Designing a minibinder against an HTH cro/C1-type domain-containing protein from the Rhizobium/Agrobacterium group

Target sequence: MLTTLEVEVLRNMALVMEQEREKRGMTTRELARLCELSESDYLGILDGSVNLRLSAIDRIGSNLGIPLVQLFGGPSGKLSLS

Starting binder: GKYIKIAKEIAKALLESLGIEGPEEYMDAIEEALREMAEGGDDDDDDEDDFDFFSGLFEVFAPILAARRRR

Predicted complex (target, then binder):
Amino acid sequence: MLTTLEVEVLRNMALVMEQEREKRGMTTRELARLCELSESDYLGILDGSVNLRLSAIDRIGSNLGIPLVQLFGGPSGKLSLS
Amino acid sequence: GKYIKIAKEIAKALLESLGIEGPEEYMDAIEEALREMAEGGDDDDDDEDDFDFFSGLFEVFAPILAARRRR
Repeated sequence: MLTTLEVEVLRNMALVMEQEREKRGMTTRELARLCELSESDYLGILDGSVNLRLSAIDRIGSNLGIPLVQLFGGPSGKLSLS
Repeated sequence: GKYIKIAKEIAKALLESLGIEGPEEYMDAIEEALREMAEGGDDDDDDEDDFDFFSGLFEVFAPILAARRRR
């Protein structure tokens, strides 16, 4: 059972990933493939219903070229990288 | 490991996103909790520090939020 904090974290990540998808002009399937996720897992992220391993989160950040602090900072991206 | 460092960066970002001042004050405690989950979880000990991040996130943040949150 995910807590309210975990639900908000997933929502922030979903918003950032969707922002990147729109910037890149990709479908959900294409972005999921880029992140080495099934489309089902990707949609679960958007829905707040999936629990990811850290290895998967690392791949998302690496494959999108986004520091993970930005990925979870929400749509504003107001995070220090150092 | 690598994944503990990644988890720390995510936790710092989340503290800042939640508006918690001075997130670095909590980072050592967060790292210790993450290390305990990576070692104490022990479902598969072949992974160095890979674990279900969101399942562990609550364990890490709950005492911090309880200490600060009431406001």

The structures and binding effects described here may be plausible, but they are computed rather than measured.

Problem 1. Each step swaps binder residues in the parent, the best design so far. Binder I10 rests on target I57, L68 and F72. F53 touches target L54 and I57 and forms a backbone hydrogen bond with target L52, while F54 contacts target E6, V9, L10, L52 and I57. What do I10→V, F53→P and F54→Y do together?

Solution. They are predicted to be neutral, so the parent stays. V10 touches target L54 and F72. P53, lacking an amide hydrogen, loses the backbone bond, while Y54 bonds to the backbone of target E6. Gains may offset losses.

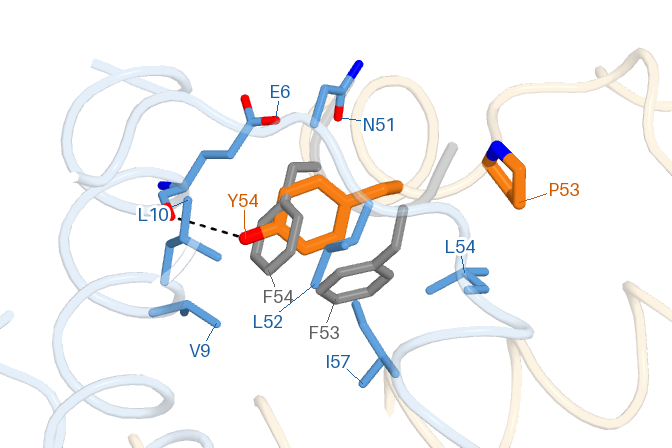
F54→Y and F53→P near target E6, L52 and L54, with old side chains gray, new ones orange and target residues blue. Dashes in these pictures mark polar contacts in a single prediction; the text follows the consensus of the predictions, so the two can differ.

Problem 2. K12, in the binder's first helix, has no lasting contact with the target. Does K12→F matter?

Solution. The swap is predicted to be neutral and is not kept. F12 also finds no partner, so its ring probably has nothing to bury against.

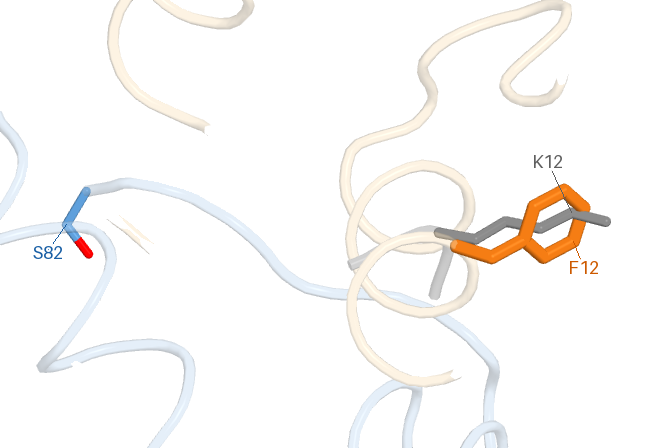
K12→F, shown with target S82.

Problem 3. Along that helix, Y3 touches target L54 and S55, L14 touches target V9 and F72, and L18 meets target L5. What follows from Y3→W, L14→R and L18→F?

Solution. The set is predicted to impair binding and is dropped. The variant cannot be placed reliably on the target. A charged arginine facing greasy residues is a plausible cause, but no swap is isolated.

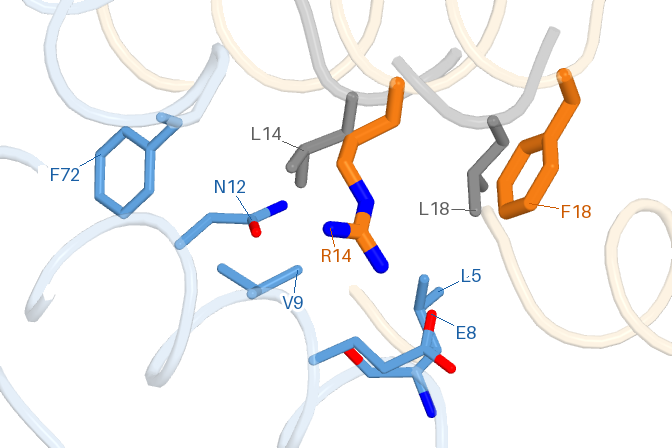
L14→R and L18→F near target L5, V9 and F72, with the variant laid onto the parent's pose.

Problem 4. Binder E9 has no regular partner. Loop residue F51 lies against target L54 and pairs with its backbone, and binder S55 hydrogen-bonds to target N51. How do E9→W, F51→E and S55→H fare?

Solution. They are predicted to be deleterious and are discarded. The pose is too uncertain to read contacts from, though glutamate would likely be a poor cover for a leucine.

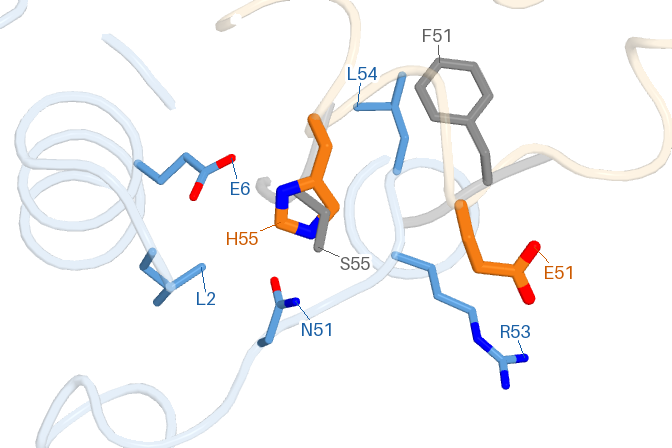
F51→E and S55→H with target N51, R53 and L54.

Problem 5. Binder E16 makes no consistent target contact. What does reversing its charge with E16→R do?

Solution. The predicted effect is neutral, and E16 stays. R16 is equally unengaged, which suggests that charge matters little here.

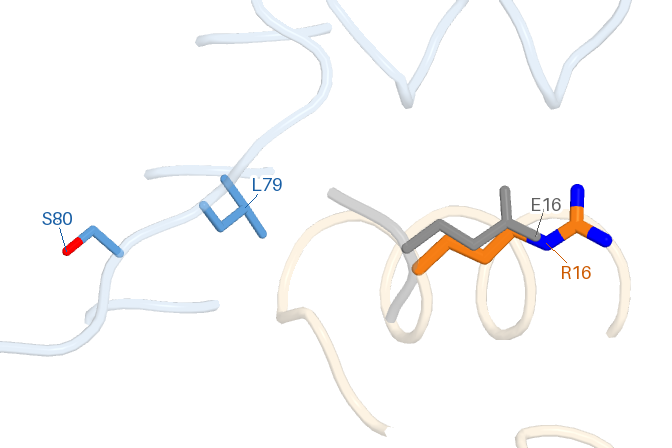
E16→R, shown with target L79 and S80.

Problem 6. F58, in the binder's third helix, leans on target T3 and E6. What happens with F58→L?

Solution. No change in binding is predicted, and the parent stands. L58 touches target L2 instead, apparently an even trade.

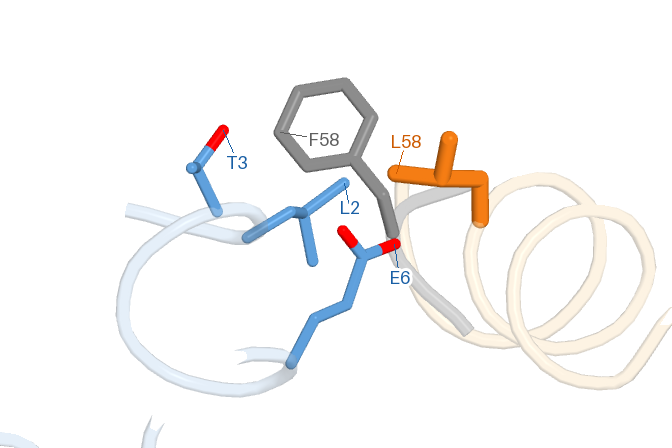
F58→L beside target L2, T3 and E6.

Problem 7. Binder F53 pairs with the backbone of target L52 and touches target L54 and I57. Binder S55 bonds to target N51, and binder L57 touches target E6. What about F53→Y, S55→Q and L57→N?

Solution. The trio is predicted to be neutral and is not carried forward. Y53 only grazes target E6 and N51 through R53, Q55 brushes target N51, and N57 has no partner. These thinner contacts do not explain the unchanged outcome.

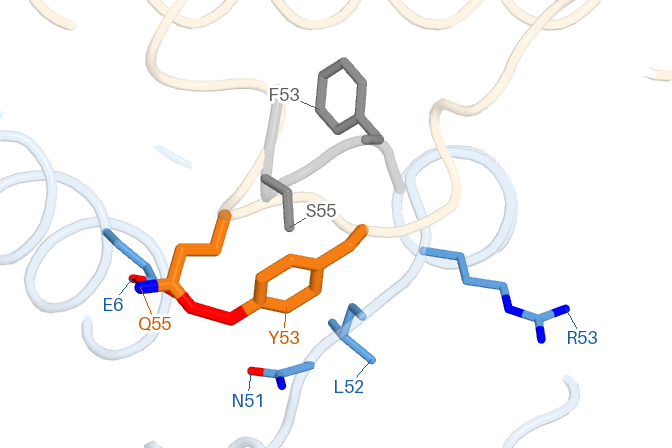
F53→Y and S55→Q near target E6, N51, L52 and R53, with the old binder laid onto the new pose.

Problem 8. Binder L65 just brushes target L5. Does L65→I make a difference?

Solution. It is predicted to be neutral, so L65 remains. I65 sits more fully against target L5, but this peripheral contact seems to count for little.

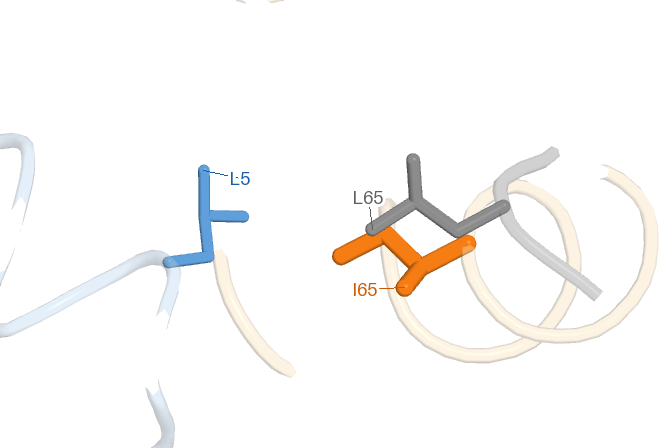
L65→I beside target L5.

Problem 9. Binder F58 still touches target T3 and E6. How does F58→I compare?

Solution. This swap is also predicted to be neutral and is left behind. I58 contacts target L2 and E6. The position appears to accept aromatic and aliphatic side chains alike.

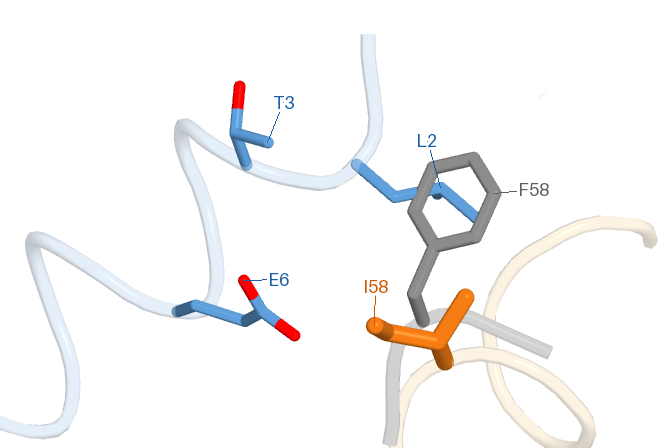
F58→I beside target L2, T3 and E6.

Problem 10. G56, in the binder's third helix, has no side chain and no stable target contact. What does G56→W do?

Solution. It is predicted to improve binding and gives the new parent. W56 lies against target L54. Binder Y3 and A7 let go of that leucine, while I6 picks it up. The broad indole probably buries hydrophobic surface that glycine cannot, and replacing glycine may also steady the helix.

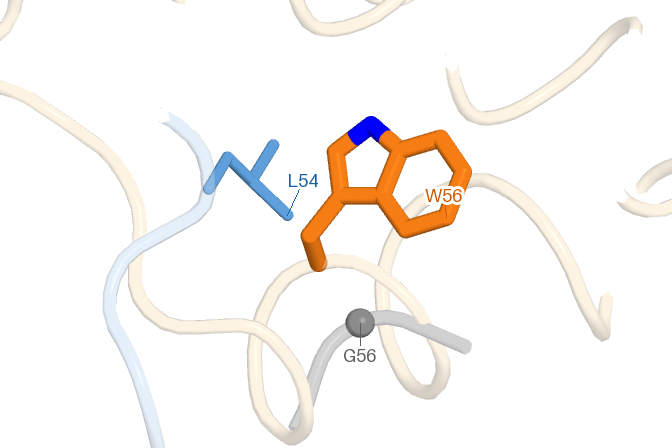
G56→W beside target L54.

Problem 11. Binder F54 now touches target E6, L10 and N51, and its backbone hydrogen-bonds to that asparagine. What is the effect of F54→S?

Solution. The swap is predicted to be beneficial and is kept. S54 retains the backbone bond but gives up the ring's packing, and neighboring F53 gains contact with target E6. A small polar residue may suit the polar E6 and N51 better while leaving room for F53.

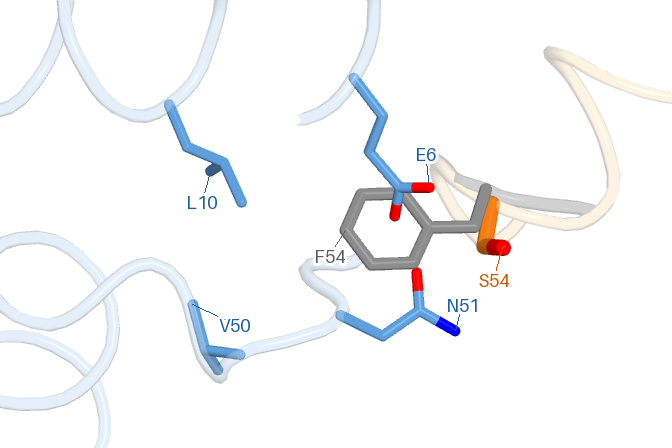
F54→S among target E6, L10, V50 and N51.

Problem 12. Binder I6 contacts target L54, S55 and D58, F61 rests on target L5, and P63 has no target partner. What do I6→L, F61→K and P63→T bring?

Solution. Together they are predicted to improve binding, and all enter the parent. L6 touches target S55 and D58, while T63 remains unengaged. K61 lies along target L81 and hydrogen-bonds to its backbone, and binder S17 and L18 reach target G74 and S80, respectively. Engaging the target's C-terminal tail may help, as may removing a proline from a helix, but the credit cannot be divided.

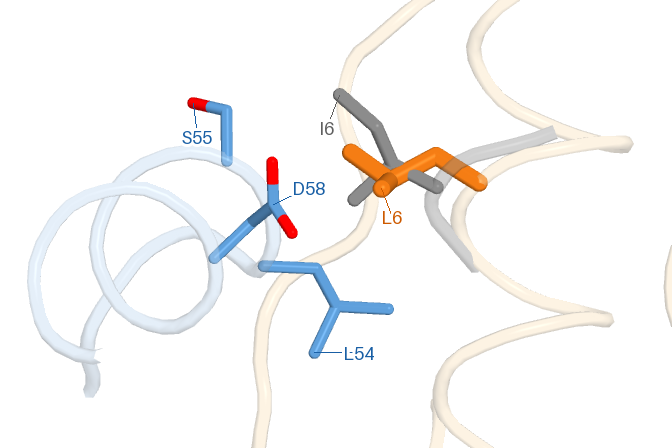
I6→L beside target L54, S55 and D58.

Problem 13. Binder F51 covers target L54 and shares a backbone hydrogen bond with it. What does F51→V do alone?

Solution. It is predicted to be deleterious, so F51 stays. V51 keeps both interactions, but F53 loses target L54 and K61 loses its bond to target L81, even as S17 gains target L79. The cause is not obvious from these contacts; valine may simply cover less of the leucine than a ring does.

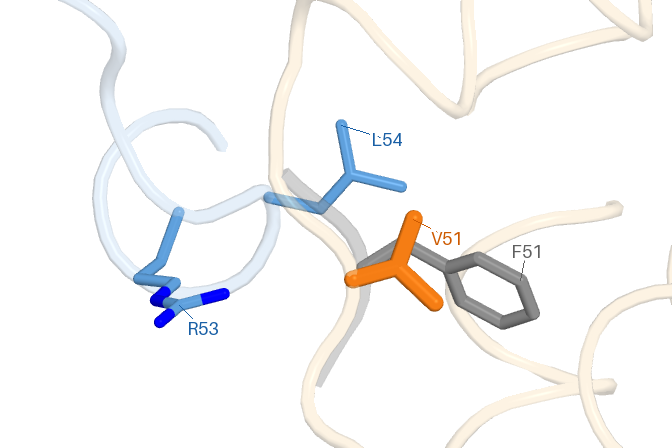
F51→V beside target R53 and L54.

Problem 14. Binder I10 touches target L54, L68 and F72. S17 bonds to the backbone of target V69 and touches target G74, and L18 lies along target L79, S80 and L81. How do I10→V, S17→H and L18→W fare?

Solution. They are predicted to impair binding severely and are dropped. V10 loses target L54. H17 touches target V69 and G77 without the hydrogen bond, and W18 contacts target L5, L79 and L81. Bulky rings may crowd the target's tail, although the swaps are not separated.

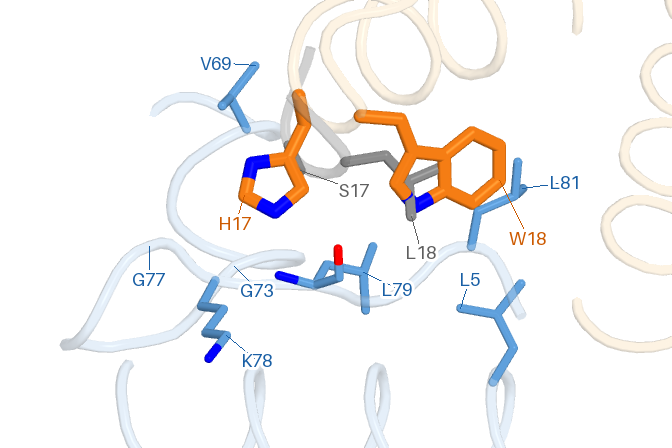
S17→H and L18→W near target L5, V69, G77, L79 and L81.

Problem 15. Binder F53 contacts target E6, V9, L10, L54 and I57, while its backbone bonds to target N51 and L52. What does F53→M change?

Solution. The swap is predicted to be neutral and is not adopted here. M53 keeps the backbone bonds and the contacts with target V9, L10 and I57. A flexible hydrophobic chain seems to fill this pocket about as well as a ring.

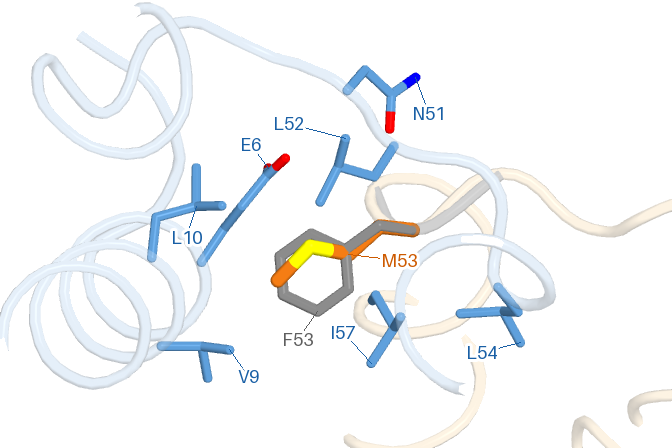
F53→M among target V9, L10, N51, L52 and I57.

Problem 16. Binder I10 meets target L54, L68 and F72, L14 also touches F72, and S17 bonds to the backbone of target V69. What results from I10→N, L14→V and S17→V?

Solution. The combination is predicted to be deleterious, and the parent holds. N10 and V14 touch only target F72. V17 contacts target V69, F72, K78 and L79 but has no hydroxyl for the hydrogen bond. Losing that bond, or putting a polar amide on a hydrophobic patch, could be responsible.

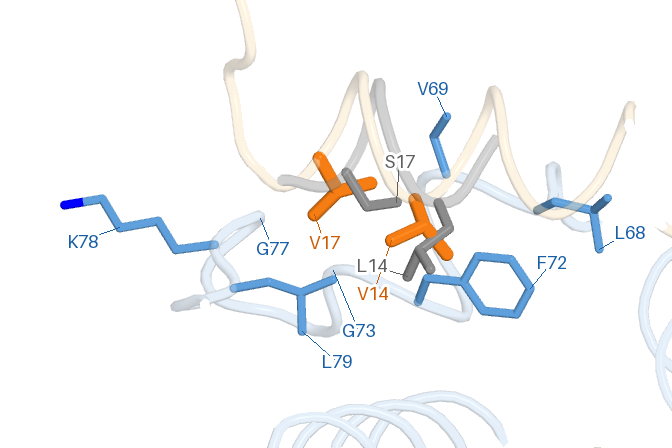
S17→V and L14→V near target V69, F72, K78 and L79.

Problem 17. Binder E9 has no firm partner, I10 touches target L54, L68 and F72, and F53 occupies the pocket around target V9, L10 and I57. What do E9→R, I10→L and F53→M do together?

Solution. They are predicted to be beneficial and form the new parent. R9 makes a salt bridge with target D58, L10 adds target I57 to that position's contacts, and M53 sits as in step 15. Since F53→M alone is predicted to be neutral, the gain probably comes from the charge pairing, the leucine's fit, or the swaps acting jointly.

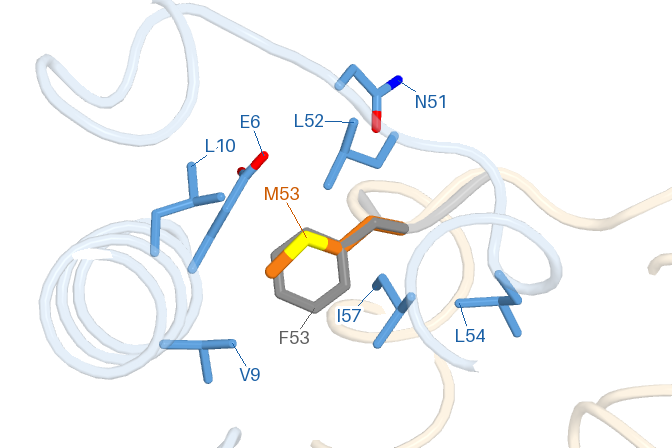
F53→M with target V9, L10, N51, L52 and I57.

Problem 18. Binder A7 grazes target L54, loop residue E21 makes no sustained contact, and F51 lies against target L54 with its backbone bond. What comes of A7→M, E21→P and F51→V?

Solution. The set is predicted to be strongly deleterious and is discarded. M7 and V51 both touch target L54, V51 keeps the backbone bond, and P21 has no partner. Binder L14 and S17 lose target L79. Step 13 makes F51→V a suspect, and the other swaps may add to the cost.

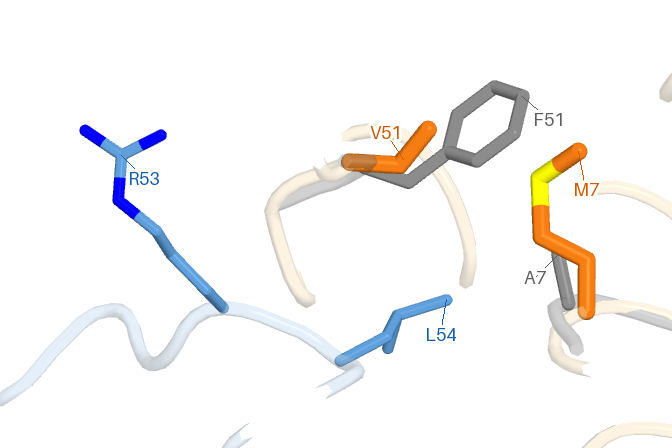
F51→V and A7→M beside target R53 and L54.

Problem 19. Binder Y3 and loop residue E48 have no dependable target contacts, while F51 still covers and bonds to target L54. What do Y3→E, E48→D and F51→V do?

Solution. They are predicted to impair binding and are not kept. E3 and D48 stay unengaged, and V51 retains the interactions with target L54. The contacts offer no explanation, but the result again fits a preference for the ring at position 51.

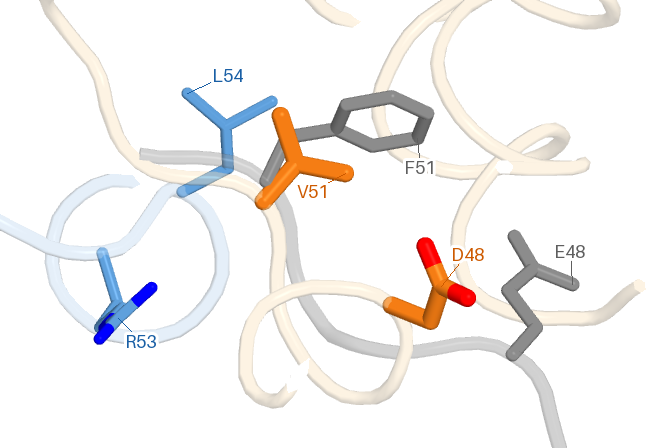
F51→V and E48→D, shown with target R53 and L54.

The best design comes from step 17 and carries I6→L, E9→R, I10→L, F53→M, F54→S, G56→W, F61→K and P63→T. It is predicted to bind far better than the starting binder, with a confidently modelled interface.

Final binder: GKYIKLAKRLAKALLESLGIEGPEEYMDAIEEALREMAEGGDDDDDDEDDFDMSSWLFEVKATILAARRRR

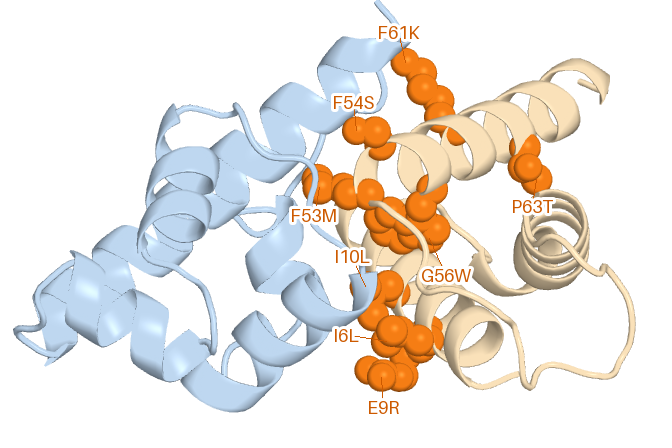
The whole final complex, with the target pale blue, the binder pale orange and side chains that differ from the start as orange spheres.

The predictions favor hydrophobic cover for the target's V9, L10, L54, I57, L68 and F72. On the binder, that means leucine at 10, phenylalanine at 51, methionine or phenylalanine at 53 and tryptophan at 56, supported by L6, A13, L14 and L57.

Around that core, they favor matched polar groups. Binder residues 50 through 54 hydrogen-bond along the target's N51 to S55 stretch, largely through backbone atoms, and a small serine at 54 bonds to target E6 and N51. Binder R9 pairs with target D58, while S17, L18 and K61 hold the target's L79 to L81 tail. The arginine and lysine arrive only in combinations, so their individual value is uncertain.

The binder swaps tried at 12, 16, 58 and 65 make little predicted difference. The predictions argue against returning to glycine at 56 or phenylalanine at 54, and against shrinking F51 to valine. More tentatively, since the evidence comes from grouped swaps, they disfavor polar or charged residues at 10, 14 and 51, the loss of serine at 17, and bulky rings at 17 and 18.